An arginine stands out on this binding surface, heading a charged run of arginine, aspartate and lysine. It belongs to the target, a NIF system FeS cluster assembly NifU N-terminal domain-containing protein from Trichococcus, and the binder is an antibody Fv. All structures here are predictions, and every outcome is computed from them rather than measured.

Target sequence: MEKKDLELILANFGPKKEFIGDGYFRIRDKGNEHYEIAYLVSACCGTTNYFPQIAVHVEGDKVVPDSVLDLVSNPAKMLSYSPETSAVMEQELDKLCEKFLAVKNLKAGSTGTPD

Starting Fv: VH: EVQLVESGGGLVQPGGSLRLSCAASGFTSGFDEMNWVRQAPGKGLEWVGEIYKKNGEDTTHYAESVKGRFTISRDDSKNSLYLQMNSLKTEDTAVYYCARLDPLPELRGGQLRTESPWGQGTTVTVSS VL: DIVMTQTPLSLSVTPGQPASISCKSSQSLSESGGIADLNWVLQKPGQSPQRLIYEVSNRLSGVPDRFSGSGSGTDFTLKISRVEAEDVGVYYCMQERGGVTFGQGTKLEIK

Backbone model:
Amino acid sequence: MEKKDLELILANFGPKKEFIGDGYFRIRDKGNEHYEIAYLVSACCGTTNYFPQIAVHVEGDKVVPDSVLDLVSNPAKMLSYSPETSAVMEQELDKLCEKFLAVKNLKAGSTGTPD
Amino acid sequence: EVQLVESGGGLVQPGGSLRLSCAASGFTSGFDEMNWVRQAPGKGLEWVGEIYKKNGEDTTHYAESVKGRFTISRDDSKNSLYLQMNSLKTEDTAVYYCARLDPLPELRGGQLRTESPWGQGTTVTVSS
Amino acid sequence: DIVMTQTPLSLSVTPGQPASISCKSSQSLSESGGIADLNWVLQKPGQSPQRLIYEVSNRLSGVPDRFSGSGSGTDFTLKISRVEAEDVGVYYCMQERGGVTFGQGTKLEIK
Repeated sequence: MEKKDLELILANFGPKKEFIGDGYFRIRDKGNEHYEIAYLVSACCGTTNYFPQIAVHVEGDKVVPDSVLDLVSNPAKMLSYSPETSAVMEQELDKLCEKFLAVKNLKAGSTGTPD
Repeated sequence: EVQLVESGGGLVQPGGSLRLSCAASGFTSGFDEMNWVRQAPGKGLEWVGEIYKKNGEDTTHYAESVKGRFTISRDDSKNSLYLQMNSLKTEDTAVYYCARLDPLPELRGGQLRTESPWGQGTTVTVSS
Repeated sequence: DIVMTQTPLSLSVTPGQPASISCKSSQSLSESGGIADLNWVLQKPGQSPQRLIYEVSNRLSGVPDRFSGSGSGTDFTLKISRVEAEDVGVYYCMQERGGVTFGQGTKLEIK
């Protein structure tokens, strides 16, 4: 996930969760270049579960995942960043980023131009 | 563990000013949304206002009873929250709490723990 | 403003018996299939408030499972299956959908 995508998400989503389609979307600016990106789904009896929530920080032009919480999958996923978890956590972050951009039809860059 | 500590309360005359502080500690990655809540002697809880970031800027909202007189600010580099209270009235007499009202999920000893901390409070007395 | 109304305002319970507190909002706290922003807070004597329940029914860490929340729309309930001496204090419902407002509080005492 690139910082450019994070900035697009920050411009279009907020810390007050927003129901779109079948779930909730939220992003929190924690200060000091730290953020929390969350998708939440409804469960029975008026509860919500993270699916997932990913804490991140910015290093240069990159967004680095610090933690992943997924309380919907069985078993639940509770990951902290390490050499062993880095690839899985980065995949989860990329998927969550794409979900945020897709639900509001947001895209970075021009048509078909790679960067 | 997350902790919130208020300070700056005291005795002040009507029309006076005070500045309250809230020091936050134990956050692993900073904080974004914070609230002030007050409780007059023998009364219930009353929300005063909130502060959070939107598009990299601080956004604030206030209860109608304090609009125009109270200002919430923060210093993210010091994990500190502030309440500037001006034109104080006797009805502003209360214990003032800082609180994080959004739950904080944390992994403790292999278990998920969810917290929503409140400070111990600081007392403001507005009396002639 | 969303007005939160609690009943009863005072409750006296024999230890081991159940207790139930009602909270009604002036507007629906649920949006289009969404989760209500309804919470429960306890203030024990001489202590700061502490949140018990968020989003209707989710217990915070350390909250005993004898506490349960339920409801939707404008009608919400906090139940304590078996009241213990440590449960004394004032219980508030709190909405966060638009601003933050509290109910008047329900004082729980032991008979």

Numbering runs sequentially along each chain, not by an antibody scheme. Binder residues carry VH or VL, and unprefixed residues are the target's. Each trial mutates the parent, the best design so far.

## Trial 1

What does VH L112I with VL S32R/G34I do? Predicted binding holds level, and the parent stays. In CDR-H3, VH I112 adds L69 and M78 to the leucine's contact with L71. In CDR-L1, VL I34 rests against F19 and Y24, while VL R32 finds no steady partner. Extra hydrophobic contact does not automatically bring a gain.

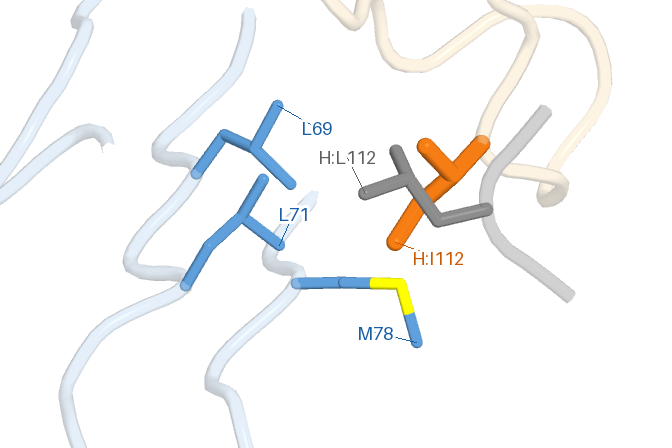
VH L112I, with the old side chain gray, the new one orange and target L69, L71 and M78 blue. Each close-up shows one of several predicted models, with close polar atoms joined by dashes; the text goes by what most predictions agree on, which may be fewer bonds.

## Trial 2

How does VH S29A/D32W with VL I35T fare? It ties with the parent in silico and is dropped. VH A29 leaves H34, and VH W32 only grazes R28, where the aspartate met R28 and K30. VL T35 trades packing against S42, G46 and T48 for another hydrogen bond to Y24. A new salt bridge from VH D102 to R26 may offset the losses.

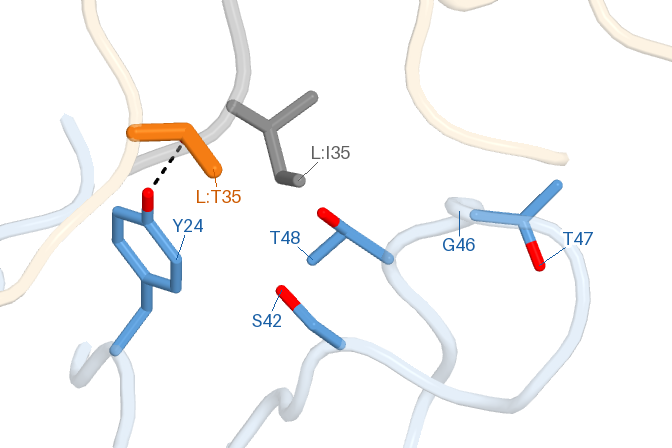
VL I35T beside target Y24, S42, G46, T47 and T48.

## Trial 3

What follows from VH S29Y/K53R? The modelled interface improves, and both mutations are kept. In CDR-H1, the tyrosine reaches K30 as well as H34. In CDR-H2, the lysine merely lay against D29, whereas the arginine adds a salt bridge and a hydrogen bond to its backbone, as a broad guanidinium group readily can. Either mutation could be responsible.

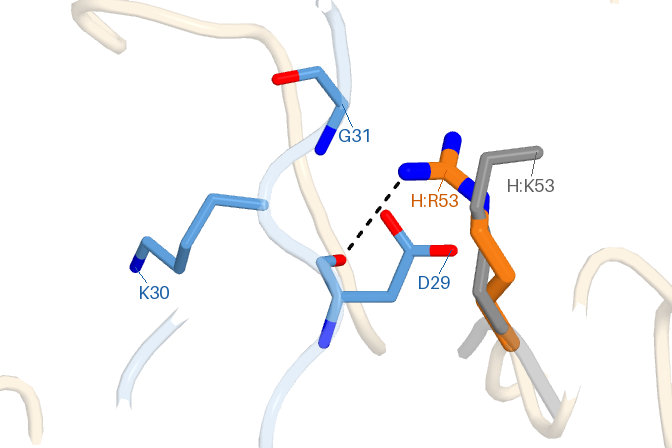
VH K53R with target D29, K30 and G31.

## Trial 4

Where does VH R53K/L104F with VL G34A lead? This design is predicted to bind more weakly. The lysine gives up both polar links to D29, VH F104 loses the leucine's faint touch on R28 and K30, and VL A34 settles against Y24. Elsewhere, VH P103 loses its backbone hydrogen bond to R28, and VH L107 leaves L69 and M78, so the blame may be shared.

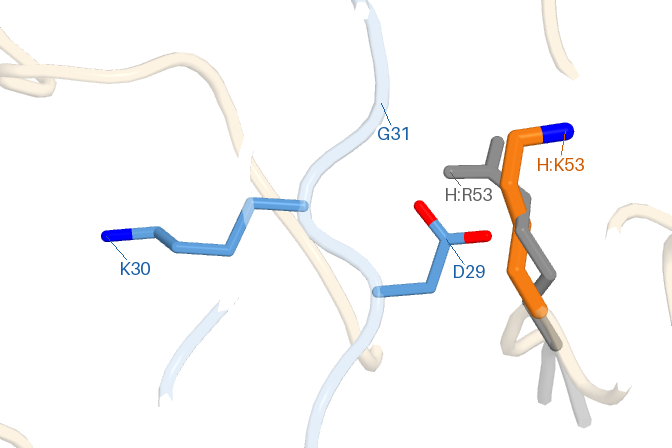
VH R53K with target D29, K30 and G31.

## Trial 5

Does VL I35L alone matter? Expected affinity is about the same, so the isoleucine stays. Leucine preserves the backbone hydrogen bond to Y24 and the packing against S42, T47 and T48, exchanging G46 for K17 and Y24. This patch seems to accept either branching pattern.

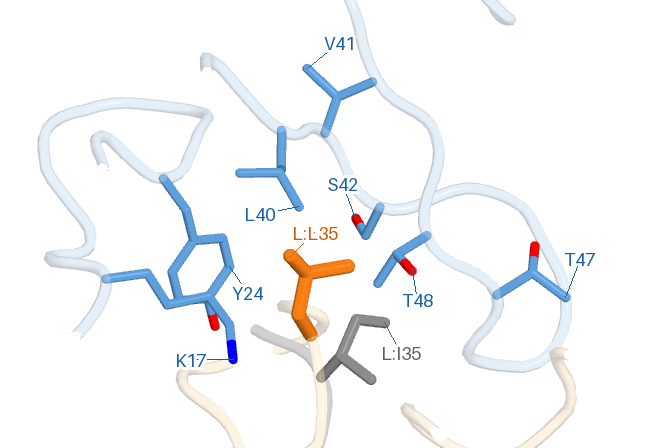
VL I35L among target K17, Y24, S42, T47 and T48.

## Trial 6

What about adding a negative charge with VL S32E? The modelled interface is no better or worse, and the parent stands. Like serine, glutamate only brushes F19. VH R53 loses its polar links to D29 here, which suggests they are not essential.

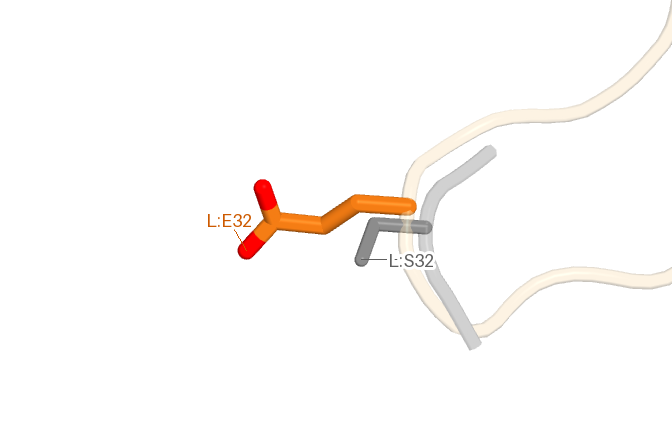
VL S32E, with no target residue close enough to draw.

## Trial 7

How do three aromatic rings, VH G110Y/L112F with VL N58Y, perform? They underperform in silico. VH Y110 finds no lasting contact, VH F112 adds Y50 to L69, and VL Y58 turns a glancing approach into packing on T47 and a hydrogen bond to the T48 backbone. However, VH L107 comes off L69 and M78, perhaps because the added bulk shifts CDR-H3.

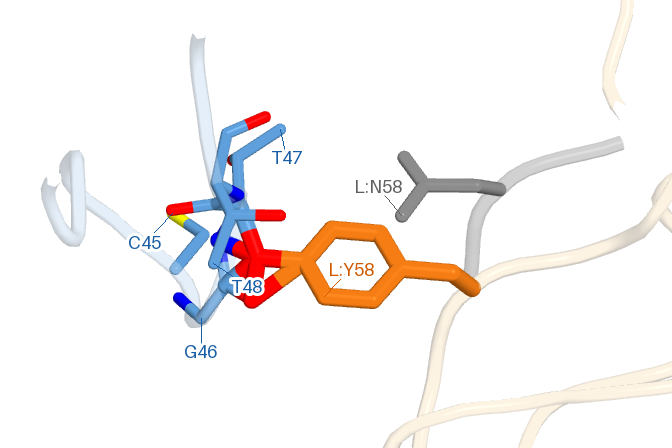
VL N58Y near target C45, G46, T47 and T48.

## Trial 8

What happens when VH Y52W enlarges a CDR-H2 ring? Predicted binding hardly moves, and the tyrosine is retained. Both rings lie against P15 and K16, whose aliphatic carbons suit an aromatic face. Nearby, VH G56 gains a backbone hydrogen bond to D29 as VH R53 loses its salt bridge, possibly an even exchange.

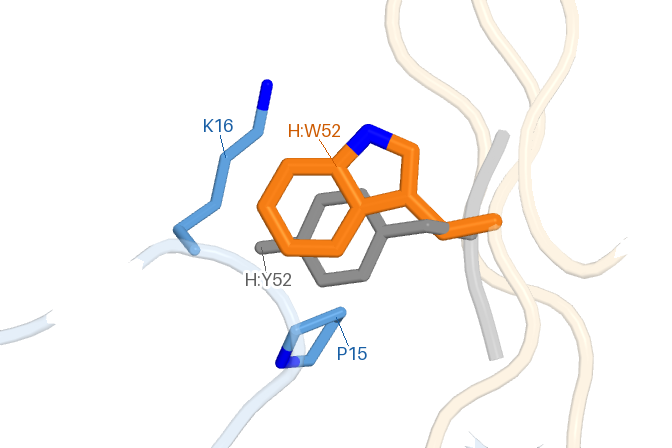
VH Y52W against target P15 and K16.

## Trial 9

What is the effect of VH R53N? It is expected to reduce affinity. The short, neutral asparagine still touches D29 but forms neither the salt bridge nor the hydrogen bond, and VH P103 again loses its bond to R28. This single mutation shows that the predictions prefer arginine here, probably for its reach and charge.

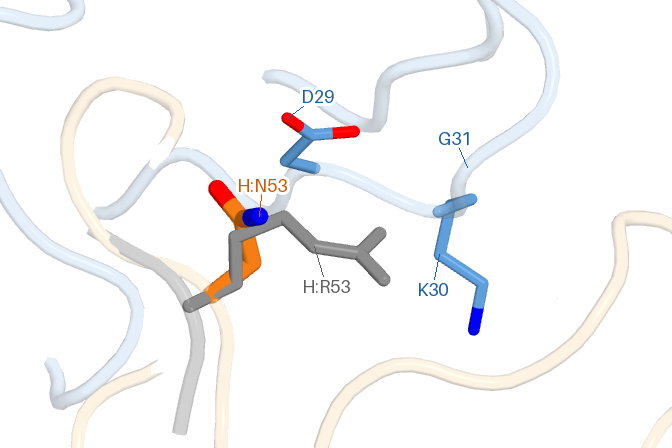
VH R53N with target D29, K30 and G31.

## Trial 10

How does VH D32G/L107I compare with the parent? The two are about equal in silico, so neither mutation is kept. Glycine surrenders the salt bridge to K30, and isoleucine shifts from L69 and M78 to M78 and L79, staying on hydrophobic ground. A new salt bridge between VH E33 and K16 may compensate.

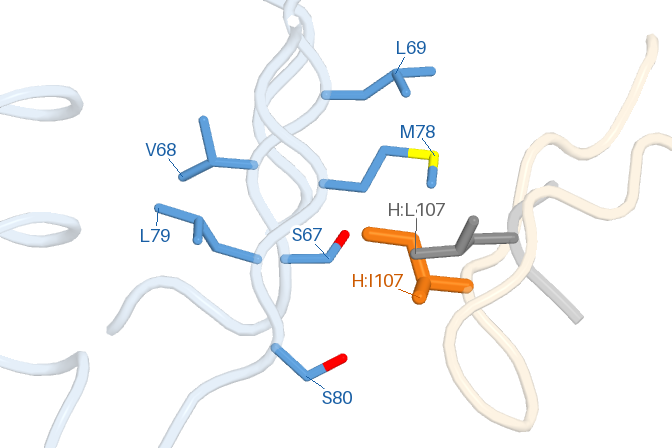
VH L107I beside target S67, L69, M78 and L79.

## Trial 11

What comes of VH P105V, within CDR-H3? The design is predicted to bind far more tightly and becomes the parent. Valine keeps the contact with Y50 and adds a backbone hydrogen bond to Q53, while VH L107 gains S67 and L79. Proline restricts the backbone and lacks an amide hydrogen, so replacing it plausibly lets the loop seat better.

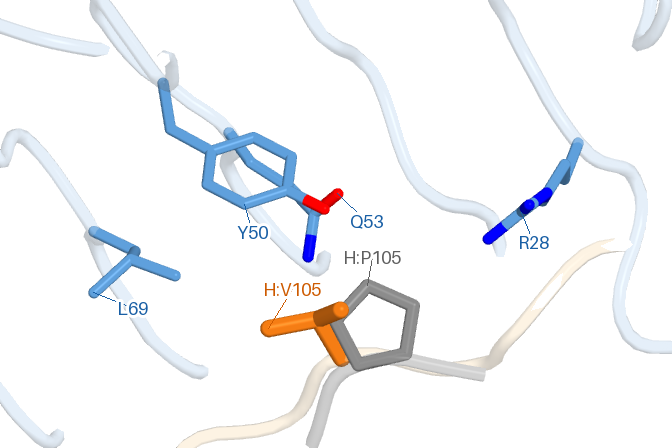
VH P105V among target R28, Y50, Q53 and L69.

## Trial 12

What does rearranging acids and rings through VH E33Y/E50D/Y52E bring? The modelled interface deteriorates. VH Y33 newly meets P15 and K16, and VH E52 stays against both, but VH D50 loses the salt bridge to K16, perhaps because aspartate is one carbon shorter. The bridge from VH D32 to R28 also disappears. No single cause is isolated.

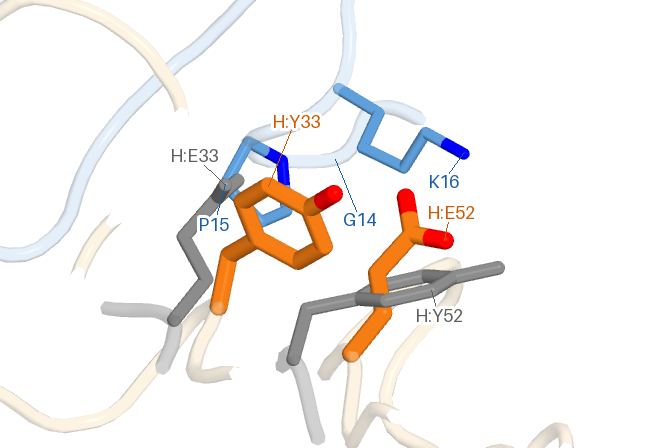
VH E33Y/Y52E by target G14, P15 and K16, with the old binder laid onto the new pose.

## Trial 13

How does the design respond to VH Y29M with VL N58L? Weaker binding is predicted. The tyrosine packed against H34 and hydrogen-bonded to it, whereas methionine holds nothing steadily. VL L58 makes firmer contact with T47 than asparagine did, but VH R53 lets go of D29. The ring may help position these VH loops, though the VL mutation could also contribute.

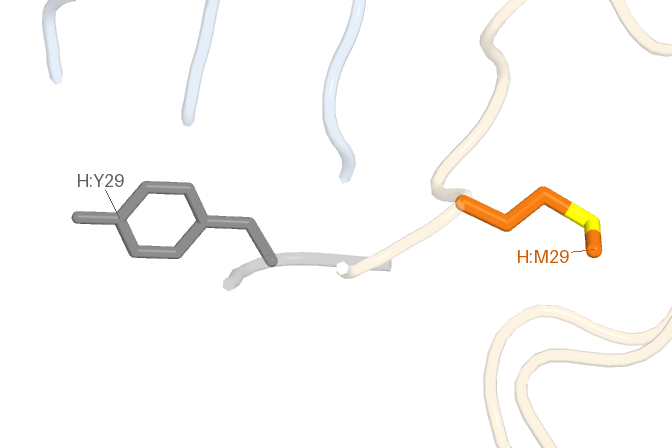
VH Y29M, with the old binder laid onto the new pose and no target residue near enough to draw.

## Trial 14

What does VL S32E do in the current parent? Once more, expected affinity is essentially unchanged, and serine stays. The serine skims F19, and the glutamate has no stable partner, so this position appears peripheral.

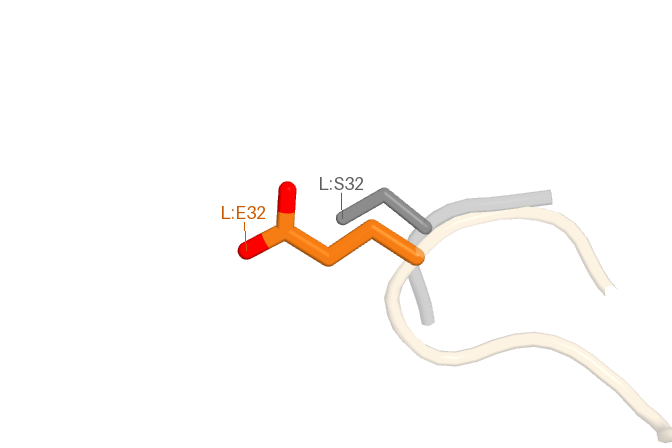
VL S32E, with no target residue within drawing range.

## Trial 15

What results from VH G30T/K54R with VL I35L? The design outperforms its parent in silico, and all three mutations carry forward. VH T30 hydrogen-bonds to the backbone of K30, a residue that glycine scarcely reached. VH R54 lies against G14 and P15, as the lysine did. VL L35 keeps Y24 but exchanges L40, V41 and S42 for T48.

Nearby, VL G33 and VL A36 gain backbone hydrogen bonds to S42 and G46, although VL D37 loses its salt bridge to K17. VL I35L was neutral in an earlier parent, which points tentatively to the VH mutations or the combination.

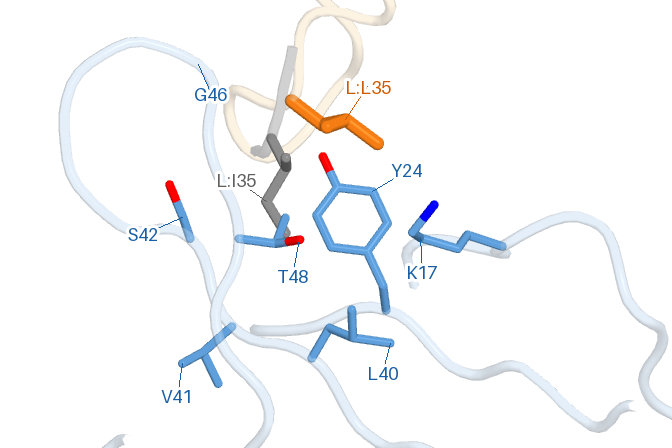
VL I35L among target Y24, L40, V41, S42, G46 and T48.

## Trial 16

Which way does VH N55M/L112Y move the design? The modelled interface deteriorates sharply. Methionine keeps A11 but loses L10, and tyrosine keeps L69 and L71 but loses M78. The VL backbone bonds to S42 and G46 vanish too. A ring may fit this aliphatic patch poorly, as in trial 7, but the local changes do not fully explain so large a drop.

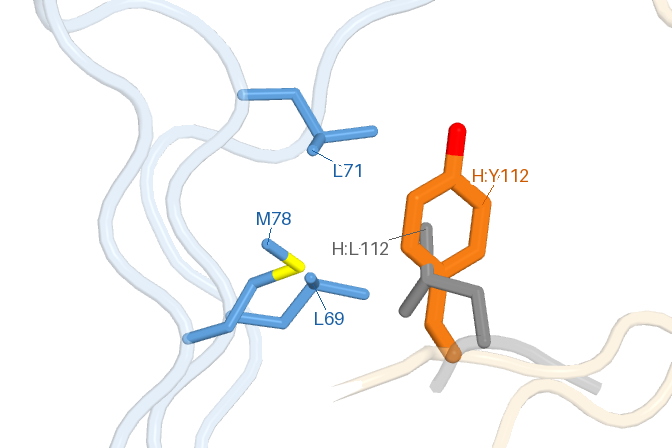
VH L112Y with target L69, L71 and M78.

## What the target wants

The best design comes from trial 15. It carries VH S29Y/G30T/K53R/K54R/P105V and VL I35L, has a confidently modelled interface, and is predicted to bind far more tightly than the starting Fv.

Final Fv: VH: EVQLVESGGGLVQPGGSLRLSCAASGFTYTFDEMNWVRQAPGKGLEWVGEIYRRNGEDTTHYAESVKGRFTISRDDSKNSLYLQMNSLKTEDTAVYYCARLDPLVELRGGQLRTESPWGQGTTVTVSS VL: DIVMTQTPLSLSVTPGQPASISCKSSQSLSESGGLADLNWVLQKPGQSPQRLIYEVSNRLSGVPDRFSGSGSGTDFTLKISRVEAEDVGVYYCMQERGGVTFGQGTKLEIK

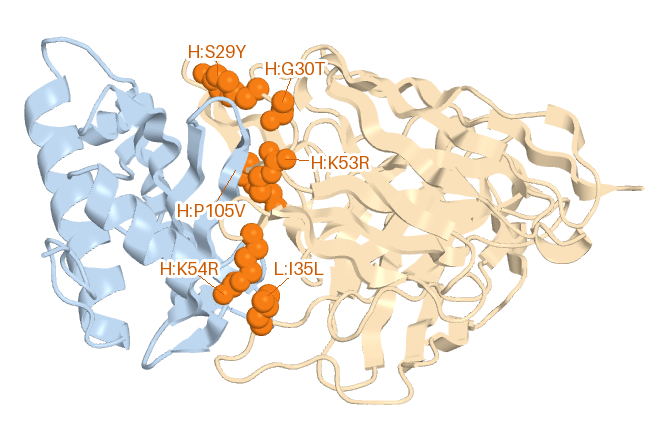
The final complex, with the target pale blue, the binder pale orange and side chains that differ from the start as orange spheres.

The predictions most clearly favor valine over proline at VH 105, where it meets Y50 and its backbone bonds to Q53. Beside it, they favor aliphatic side chains at VH 107 and VH 112 for the patch formed by L69, L71, M78 and L79.

Around the charged run, they favor tyrosine at VH 29 against H34, threonine at VH 30 along the K30 backbone, and arginine at VH 53 facing D29, although that salt bridge is absent from the final model. Acids meet the target's bases: VH D32 and VH D102 pair with R28, VH E106 with K30, VH E50 with K16, and VL E55 with K17. VH 52 accepts tyrosine or tryptophan, and VL 35 keeps its backbone bond to Y24 with every side chain tried.

The predictions argue against shortening VH 53. Less certainly, since these mutations came in groups, they disfavor shortening VH E50, removing the ring at VH 29 or VH 52, and placing a ring at VH 112 or a large hydrophobic residue at VL 58. Added contacts seem worthwhile only when the neighboring loops keep their hold.